Side-chain recognition between a nanobody and holo-[acyl-carrier-protein] synthase

A surface that mixes oily and charged side chains poses a double problem: a partner must cover the hydrocarbon while leaving each charge either hydrated or paired. The site considered here, on a gammaproteobacterial holo-[acyl-carrier-protein] synthase, set phenylalanines and isoleucines among arginines, on helices flanked by a strand and a loop. All structures and binding effects described here were computed by a predictive model, and none was measured in the laboratory.

Target sequence: MIAGIGTDIASIARFKKILERRSDTFARRILTDSELSIFQSHPQQAAWLAKRFAAKEAASKALGTGIGKVSFQHLETFSDELGAPHMRFLGYALELQTERGIKAIHLSLSDEIEHALAFVVLEC

Starting nanobody sequence: EVQLVESGGGLVQAGGSLRLSCAASGFISGILMMDWYRQAPGKQRVVVASIDRGGTTEYSNSVKGRFTISRDNAKNTVYLQMNSLKPEDTAVYYCAAFDLGRTSLFIGLYWGQGTQVTVSS

Residues were numbered sequentially along each chain, not by an antibody convention. In the starting model, the nanobody's third binding loop, CDR3, lay against target Phe15, Ile18, Phe26 and Phe53 and the strand from Asp8 to Ser11, while CDR1 and CDR2 met target Arg29. Each candidate was made from and compared with the current lead, initially this design.

The first candidate carried Leu100Asp, replacing a CDR3 leucine that rested on target Phe53. Predicted affinity decreased. No reliable binding arrangement emerged, but a carboxylate was probably a poor partner for an aromatic ring, especially with target Glu57 nearby.

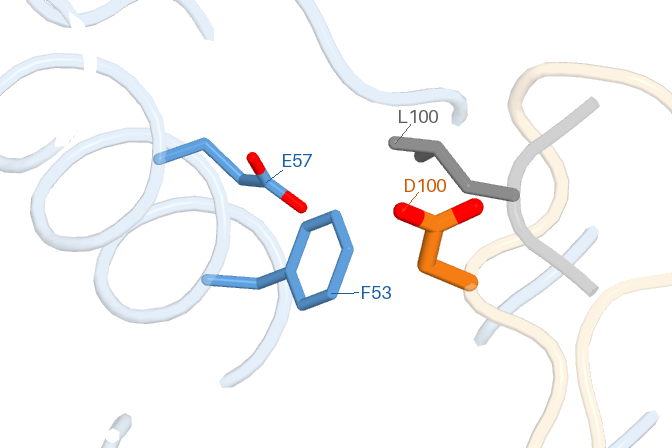
Leu100Asp beside target Phe53 and Glu57, with the old side chain in gray, the new one in orange and target residues in blue. Only one of the repeated predictions is pictured each time, with dashes for its possible hydrogen bonds; the description keeps to bonds found in a majority of the models.

Leu105Trp changed a CDR3 residue that touched target Ile9, Ala10, Ser11 and His115 and hydrogen-bonded through its backbone to Arg14. This candidate came out behind in the prediction. Its position on the target was uncertain, and the indole may have been too bulky for the space along the strand.

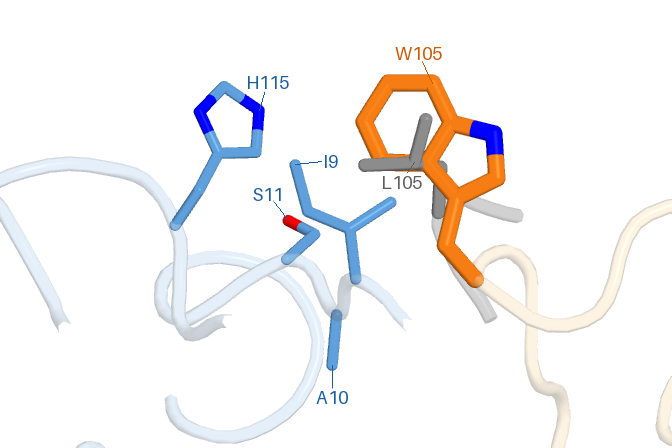
Leu105Trp with target Ile9, Ala10, Ser11 and His115.

Asp52Asn/Phe98Pro altered a CDR2 aspartate that grazed target Arg29 and a CDR3 phenylalanine lying against target Ile18 and Phe26. The candidate was predicted to bind more weakly. It could not be placed with confidence. Proline might have removed packing and distorted the loop, although the two substitutions were not separated.

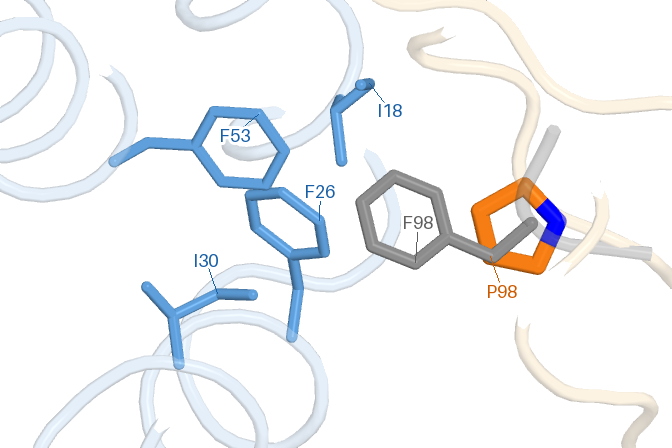
Phe98Pro, laid onto the earlier design's pose, with target Ile18, Phe26, Ile30 and Phe53.

In Ile51Ser/Phe98Ile, the same phenylalanine was replaced along with a CDR2 isoleucine in marginal contact with target Arg29. Predicted affinity increased, and this became the current lead. Ile98 still met target Ile18 and Phe26, so an aromatic ring was not needed for those contacts, and Ser51 remained peripheral. Elsewhere, binder Met33 reached target Thr25, binder Asp35 formed a salt bridge with target Arg22, and binder Asp52 settled against target Arg29. Either substitution could have been responsible.

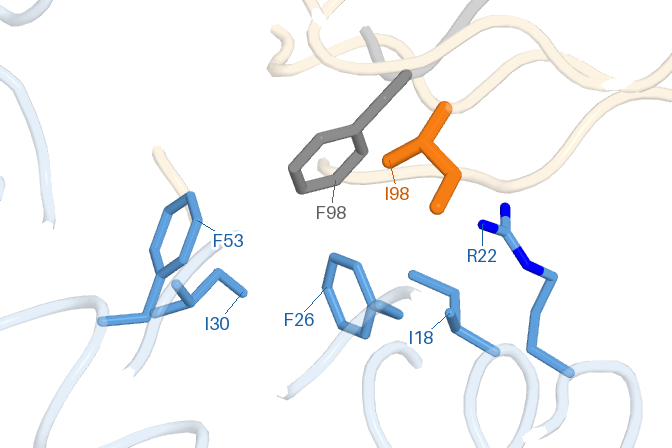
Phe98Ile among target Ile18, Arg22, Phe26, Ile30 and Phe53.

Asp52Arg reversed the charge of a residue that now lay against target Arg29 in a salt bridge. Predicted affinity was much higher, and the substitution was carried forward. The nanobody shifted, with Arg52 lying along target Gly68 and Ser71 and hydrogen-bonding to the Gly68 backbone. Binder Asp35 now paired with target Arg29, binder Leu32 reached target Ile67, and binder Met33 left target Thr25, Phe26 and Arg29 for Phe72. Arginine's reach and hydrogen-bond donors apparently secured the target loop, while Asp35 may have offset the cost of placing Arg52 near the like charge of Arg29.

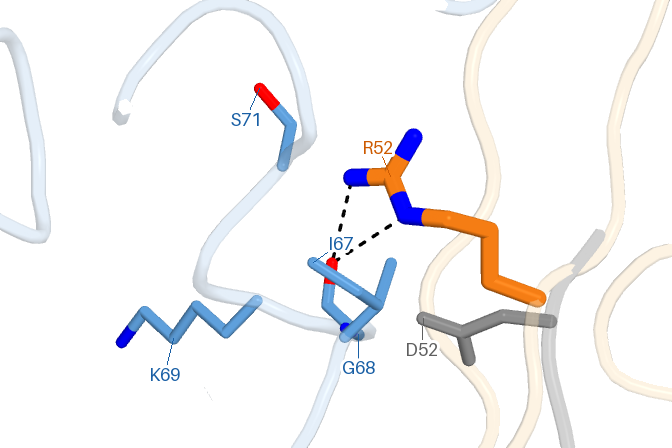
Asp52Arg, with the old binder laid onto the new pose, beside target Ile67, Gly68, Lys69 and Ser71.

Ser50Gln/Arg52Lys replaced that loop-binding arginine and a CDR2 serine hydrogen-bonded to target Arg29. The candidate came out far behind in the prediction. In a shifted complex, Gln50 only brushed target Arg22 and Thr25, while Lys52 lay on target Thr25 and made a backbone hydrogen bond with Arg29. The salt bridge from binder Asp35 to Arg29 disappeared. Positive charge at position 52 seemed insufficient to hold the arrangement, though glutamine could also have upset it.

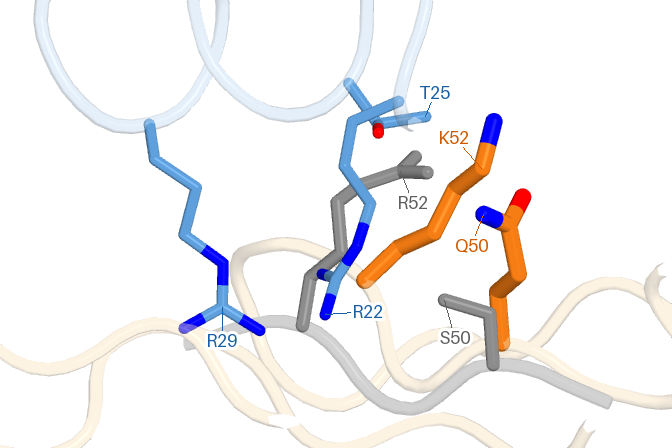
Ser50Gln/Arg52Lys, with the old binder laid onto the new pose, near target Arg22, Thr25 and Arg29.

Ser50Asp/Leu100Ile changed the same serine together with the leucine on target Phe53. Predicted affinity decreased sharply. Ile100 kept the Phe53 contact, but Asp50 formed a salt bridge with target Arg22 and a hydrogen bond with Thr25. The nanobody moved, parting its Asp35 from target Arg29 and its Leu32 and Met33 from target Ile67 and Phe72. The new polar pairs plausibly came at the expense of a better overall fit, although a cost from isoleucine could not be excluded.

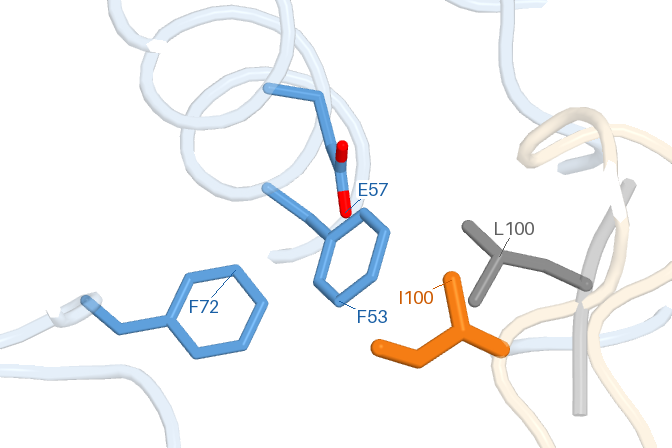
Leu100Ile with target Phe53, Glu57 and Phe72.

Leu105Ile/Gly108Asn involved a leucine that lay on target Ile9, bonded backbone to backbone, and a CDR3 glycine that skimmed target Arg14 and Ile18. The candidate was predicted to bind much more weakly. Ile105 retained the strand contacts and added target His115 and Arg14, and Asn108 also hydrogen-bonded to Arg14. Binder Phe106 lost its backbone bond to that arginine, and binder Arg52 left target Ser71. These exchanges did not readily explain so large a decline.

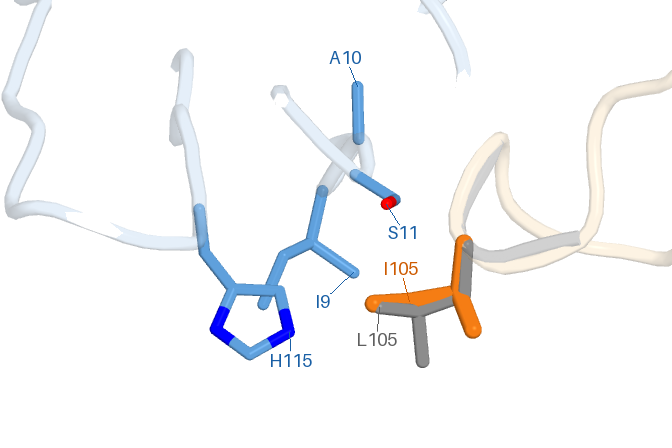
Leu105Ile against target Ile9, Ala10, Ser11 and His115.

Leu109Asp stood alone in the next candidate, at a CDR3 position covering target Ile18 and Phe26. Predicted affinity was far lower. Asp109 kept contact with Ile18 and gained a salt bridge to target Arg22, but no longer reached Phe26, and the CDR1 contacts rearranged. The ion pair probably failed to repay the lost hydrophobic contact and the partial dehydration of a carboxylate.

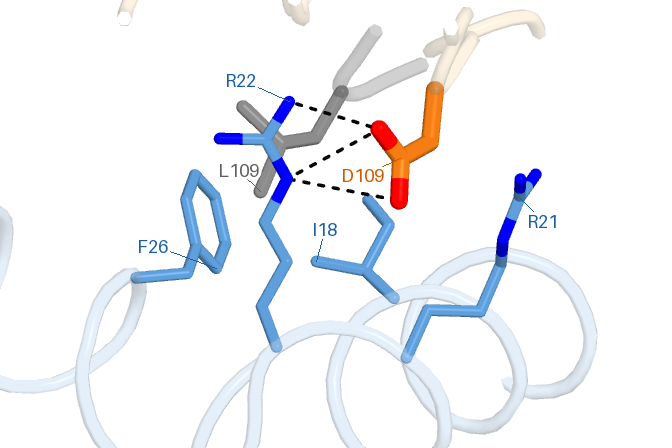
Leu109Asp with target Ile18, Arg21, Arg22 and Phe26.

Ser50Tyr exchanged the serine bonded to target Arg29 for an aromatic residue. In the prediction it came out behind the current lead. Tyr50 leaned on Arg29 without the hydrogen bond, binder Val47 lost contact with that arginine, and binder Arg52 lost its bond to target Gly68. A small hydroxyl side chain appeared to suit this junction better than a large one.

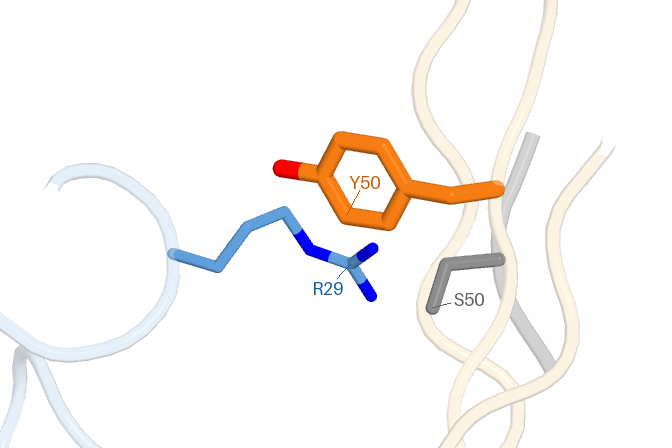
Ser50Tyr beside target Arg29.

Thr103Phe/Phe106Asp replaced a CDR3 threonine touching target Ile9 and a phenylalanine that engaged target Arg14 through both packing and a backbone hydrogen bond. A large decrease in predicted affinity followed. Phe103 found no lasting partner, Asp106 scarcely reached Arg14, and binder Ile107 no longer packed against it. This stretch of CDR3 seemed to have loosened, through either substitution or both.

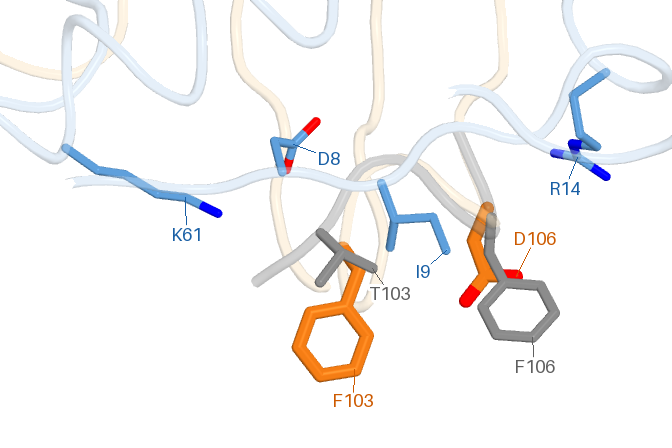
Thr103Phe/Phe106Asp with target Asp8, Ile9, Arg14 and Lys61.

Asp35Trp/Arg52His altered the CDR1 aspartate paired with target Arg29 and the arginine lying on target Gly68 and Ser71. The resulting nanobody was predicted to bind far more weakly. Trp35 made no persistent contact, and His52 rested on Arg29 instead of the loop. Losing the salt bridge and the loop attachment together was a likely cause.

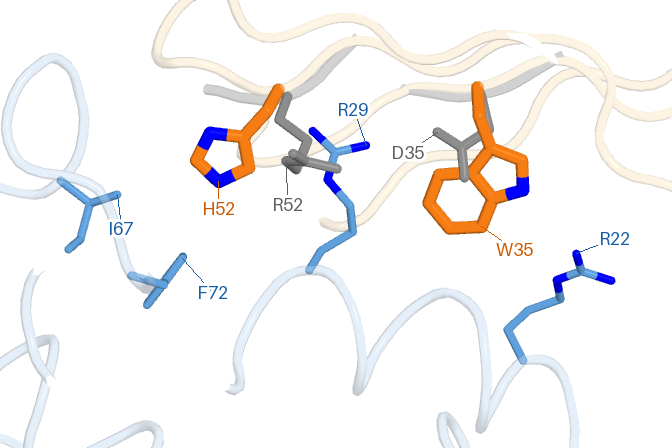
Asp35Trp/Arg52His, with the old binder laid onto the new pose, near target Arg22, Arg29, Ile67 and Phe72.

Gly54Arg/Leu109Asp combined a change at a CDR2 glycine that had no regular target contact with replacement of the leucine on target Ile18 and Phe26. Predicted affinity was lower. Arg54 only grazed target Asp33 and Gln73, while Asp109 formed salt bridges with target Arg21 and Arg22 in a shifted complex. As with Leu109Asp alone, ion pairing appeared a poor exchange for leucine's packing.

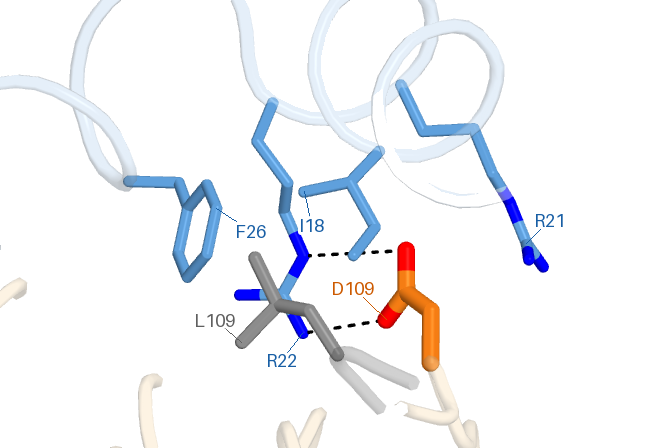
Leu109Asp in the double substitution, with target Ile18, Arg21, Arg22 and Phe26.

Ser51Ile/Arg52Asp restored the starting residues in place of a serine with no consistent contact and the arginine on the target loop. Predicted affinity decreased greatly. Both new side chains made only glancing contact with target Arg29, and as the nanobody shifted, its CDR1 lost target Ile67, the Met33 contact with target Phe72, and the salt bridge to Arg29. This largely mirrored Asp52Arg, supporting the inference that arginine organized contacts beyond its own.

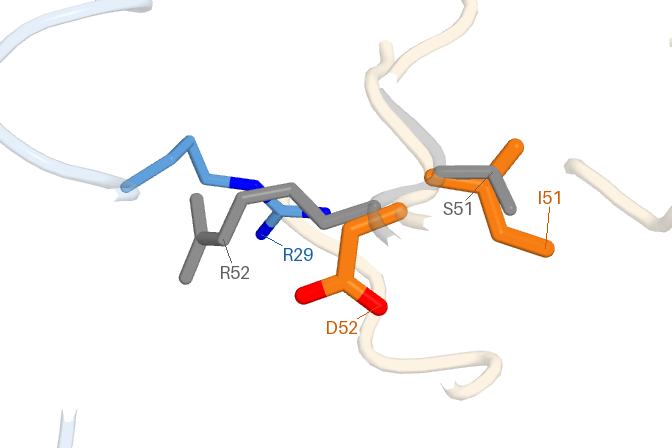
Ser51Ile/Arg52Asp, with the old binder laid onto the new pose, beside target Arg29.

Ile98Leu/Phe106Asp changed the isoleucine, which in the current lead touched target Phe26, and the phenylalanine on target Arg14. This candidate came out ahead in the prediction and became the current lead. Leu98 reached target Phe53 and Phe72 as well as Phe26, Asp106 kept the backbone bond to Arg14 without the packing, and binder Met33 moved from target Phe72 to Arg29. Leucine, which branches farther from the backbone, may have fitted the aromatic cluster better. Neither substitution was tested alone, however, and Phe106Asp had now accompanied both a predicted loss and a predicted gain.

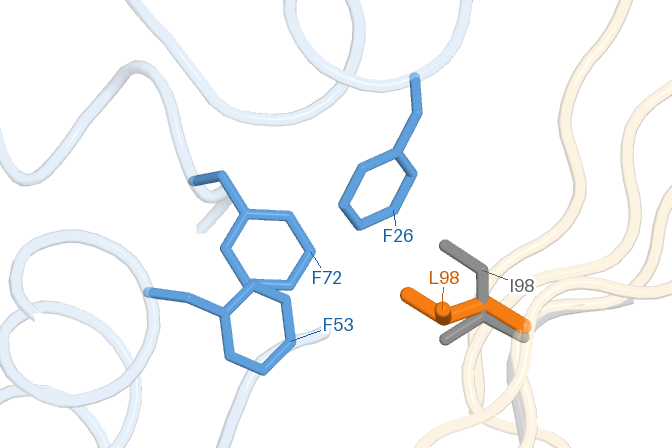
Ile98Leu among target Phe26, Phe53 and Phe72.

Thr103Lys/Leu105Tyr replaced two residues resting on target Ile9, of which the leucine also made backbone hydrogen bonds with Ile9 and Arg14. The candidate was predicted to bind more weakly than the current lead. No dependable geometry was obtained. Tyrosine may have crowded the strand, as suspected for tryptophan, or lysine may have been repelled by nearby target Lys61.

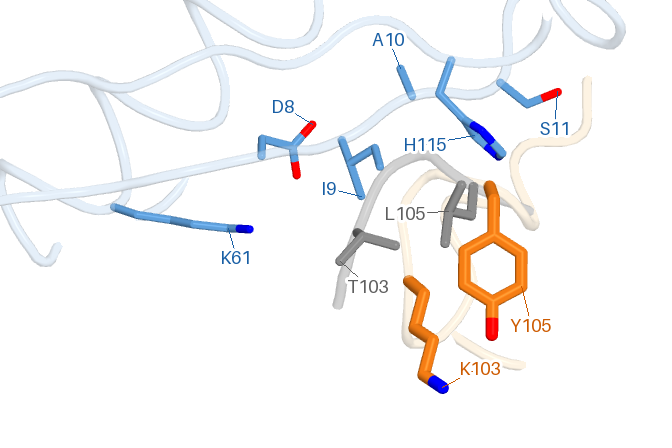
Thr103Lys/Leu105Tyr with target Asp8, Ile9, Ala10, Ser11, Lys61 and His115.

The best design overall therefore differed from the start by Ile51Ser/Asp52Arg/Phe98Leu/Phe106Asp. It was predicted to bind much more tightly than the starting nanobody, and its interface was modelled with confidence.

Final nanobody sequence: EVQLVESGGGLVQAGGSLRLSCAASGFISGILMMDWYRQAPGKQRVVVASSRRGGTTEYSNSVKGRFTISRDNAKNTVYLQMNSLKPEDTAVYYCAALDLGRTSLDIGLYWGQGTQVTVSS

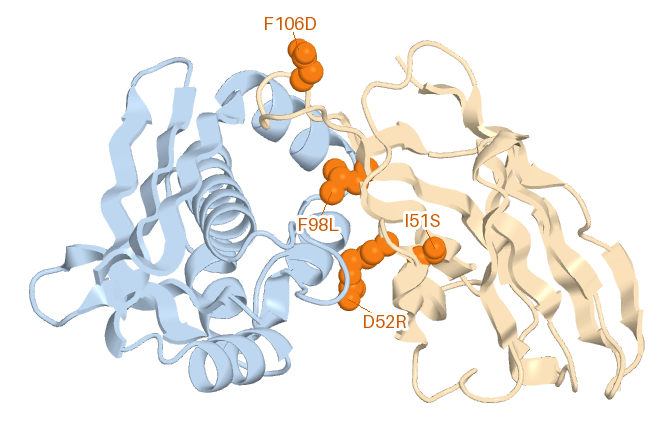
The whole final complex, with the target in pale blue, the binder in pale orange and the side chains that differ from the start as orange spheres.

The predictions favored a binder that covered the target's hydrophobic patch with aliphatic CDR3 side chains: Leu98 among target Phe26, Phe53 and Phe72, Leu100 on Phe53, and Leu109 on Ile18 and Phe26. Binder Thr103 and Leu105 lay along the target strand at Ile9. Binder Ser104 and Ile107 also made extensive contacts but were never varied, and position 106 could keep its backbone bond to target Arg14 without an aromatic ring.

On the polar side, the clearest preference was for arginine at binder position 52, reaching the target loop at Gly68, accompanied by a small Ser50 and an acidic Asp35 that both engaged target Arg29. The predictions disfavored aspartate at binder positions 100 and 109 and bulky aromatics at 50 and 105. Proline at 98, tryptophan at 35 and large residues at 103 were suspect, though seen only in double substitutions. Despite the target's many arginines, new salt bridges were not favored when they displaced hydrophobic packing or the network around target Arg29.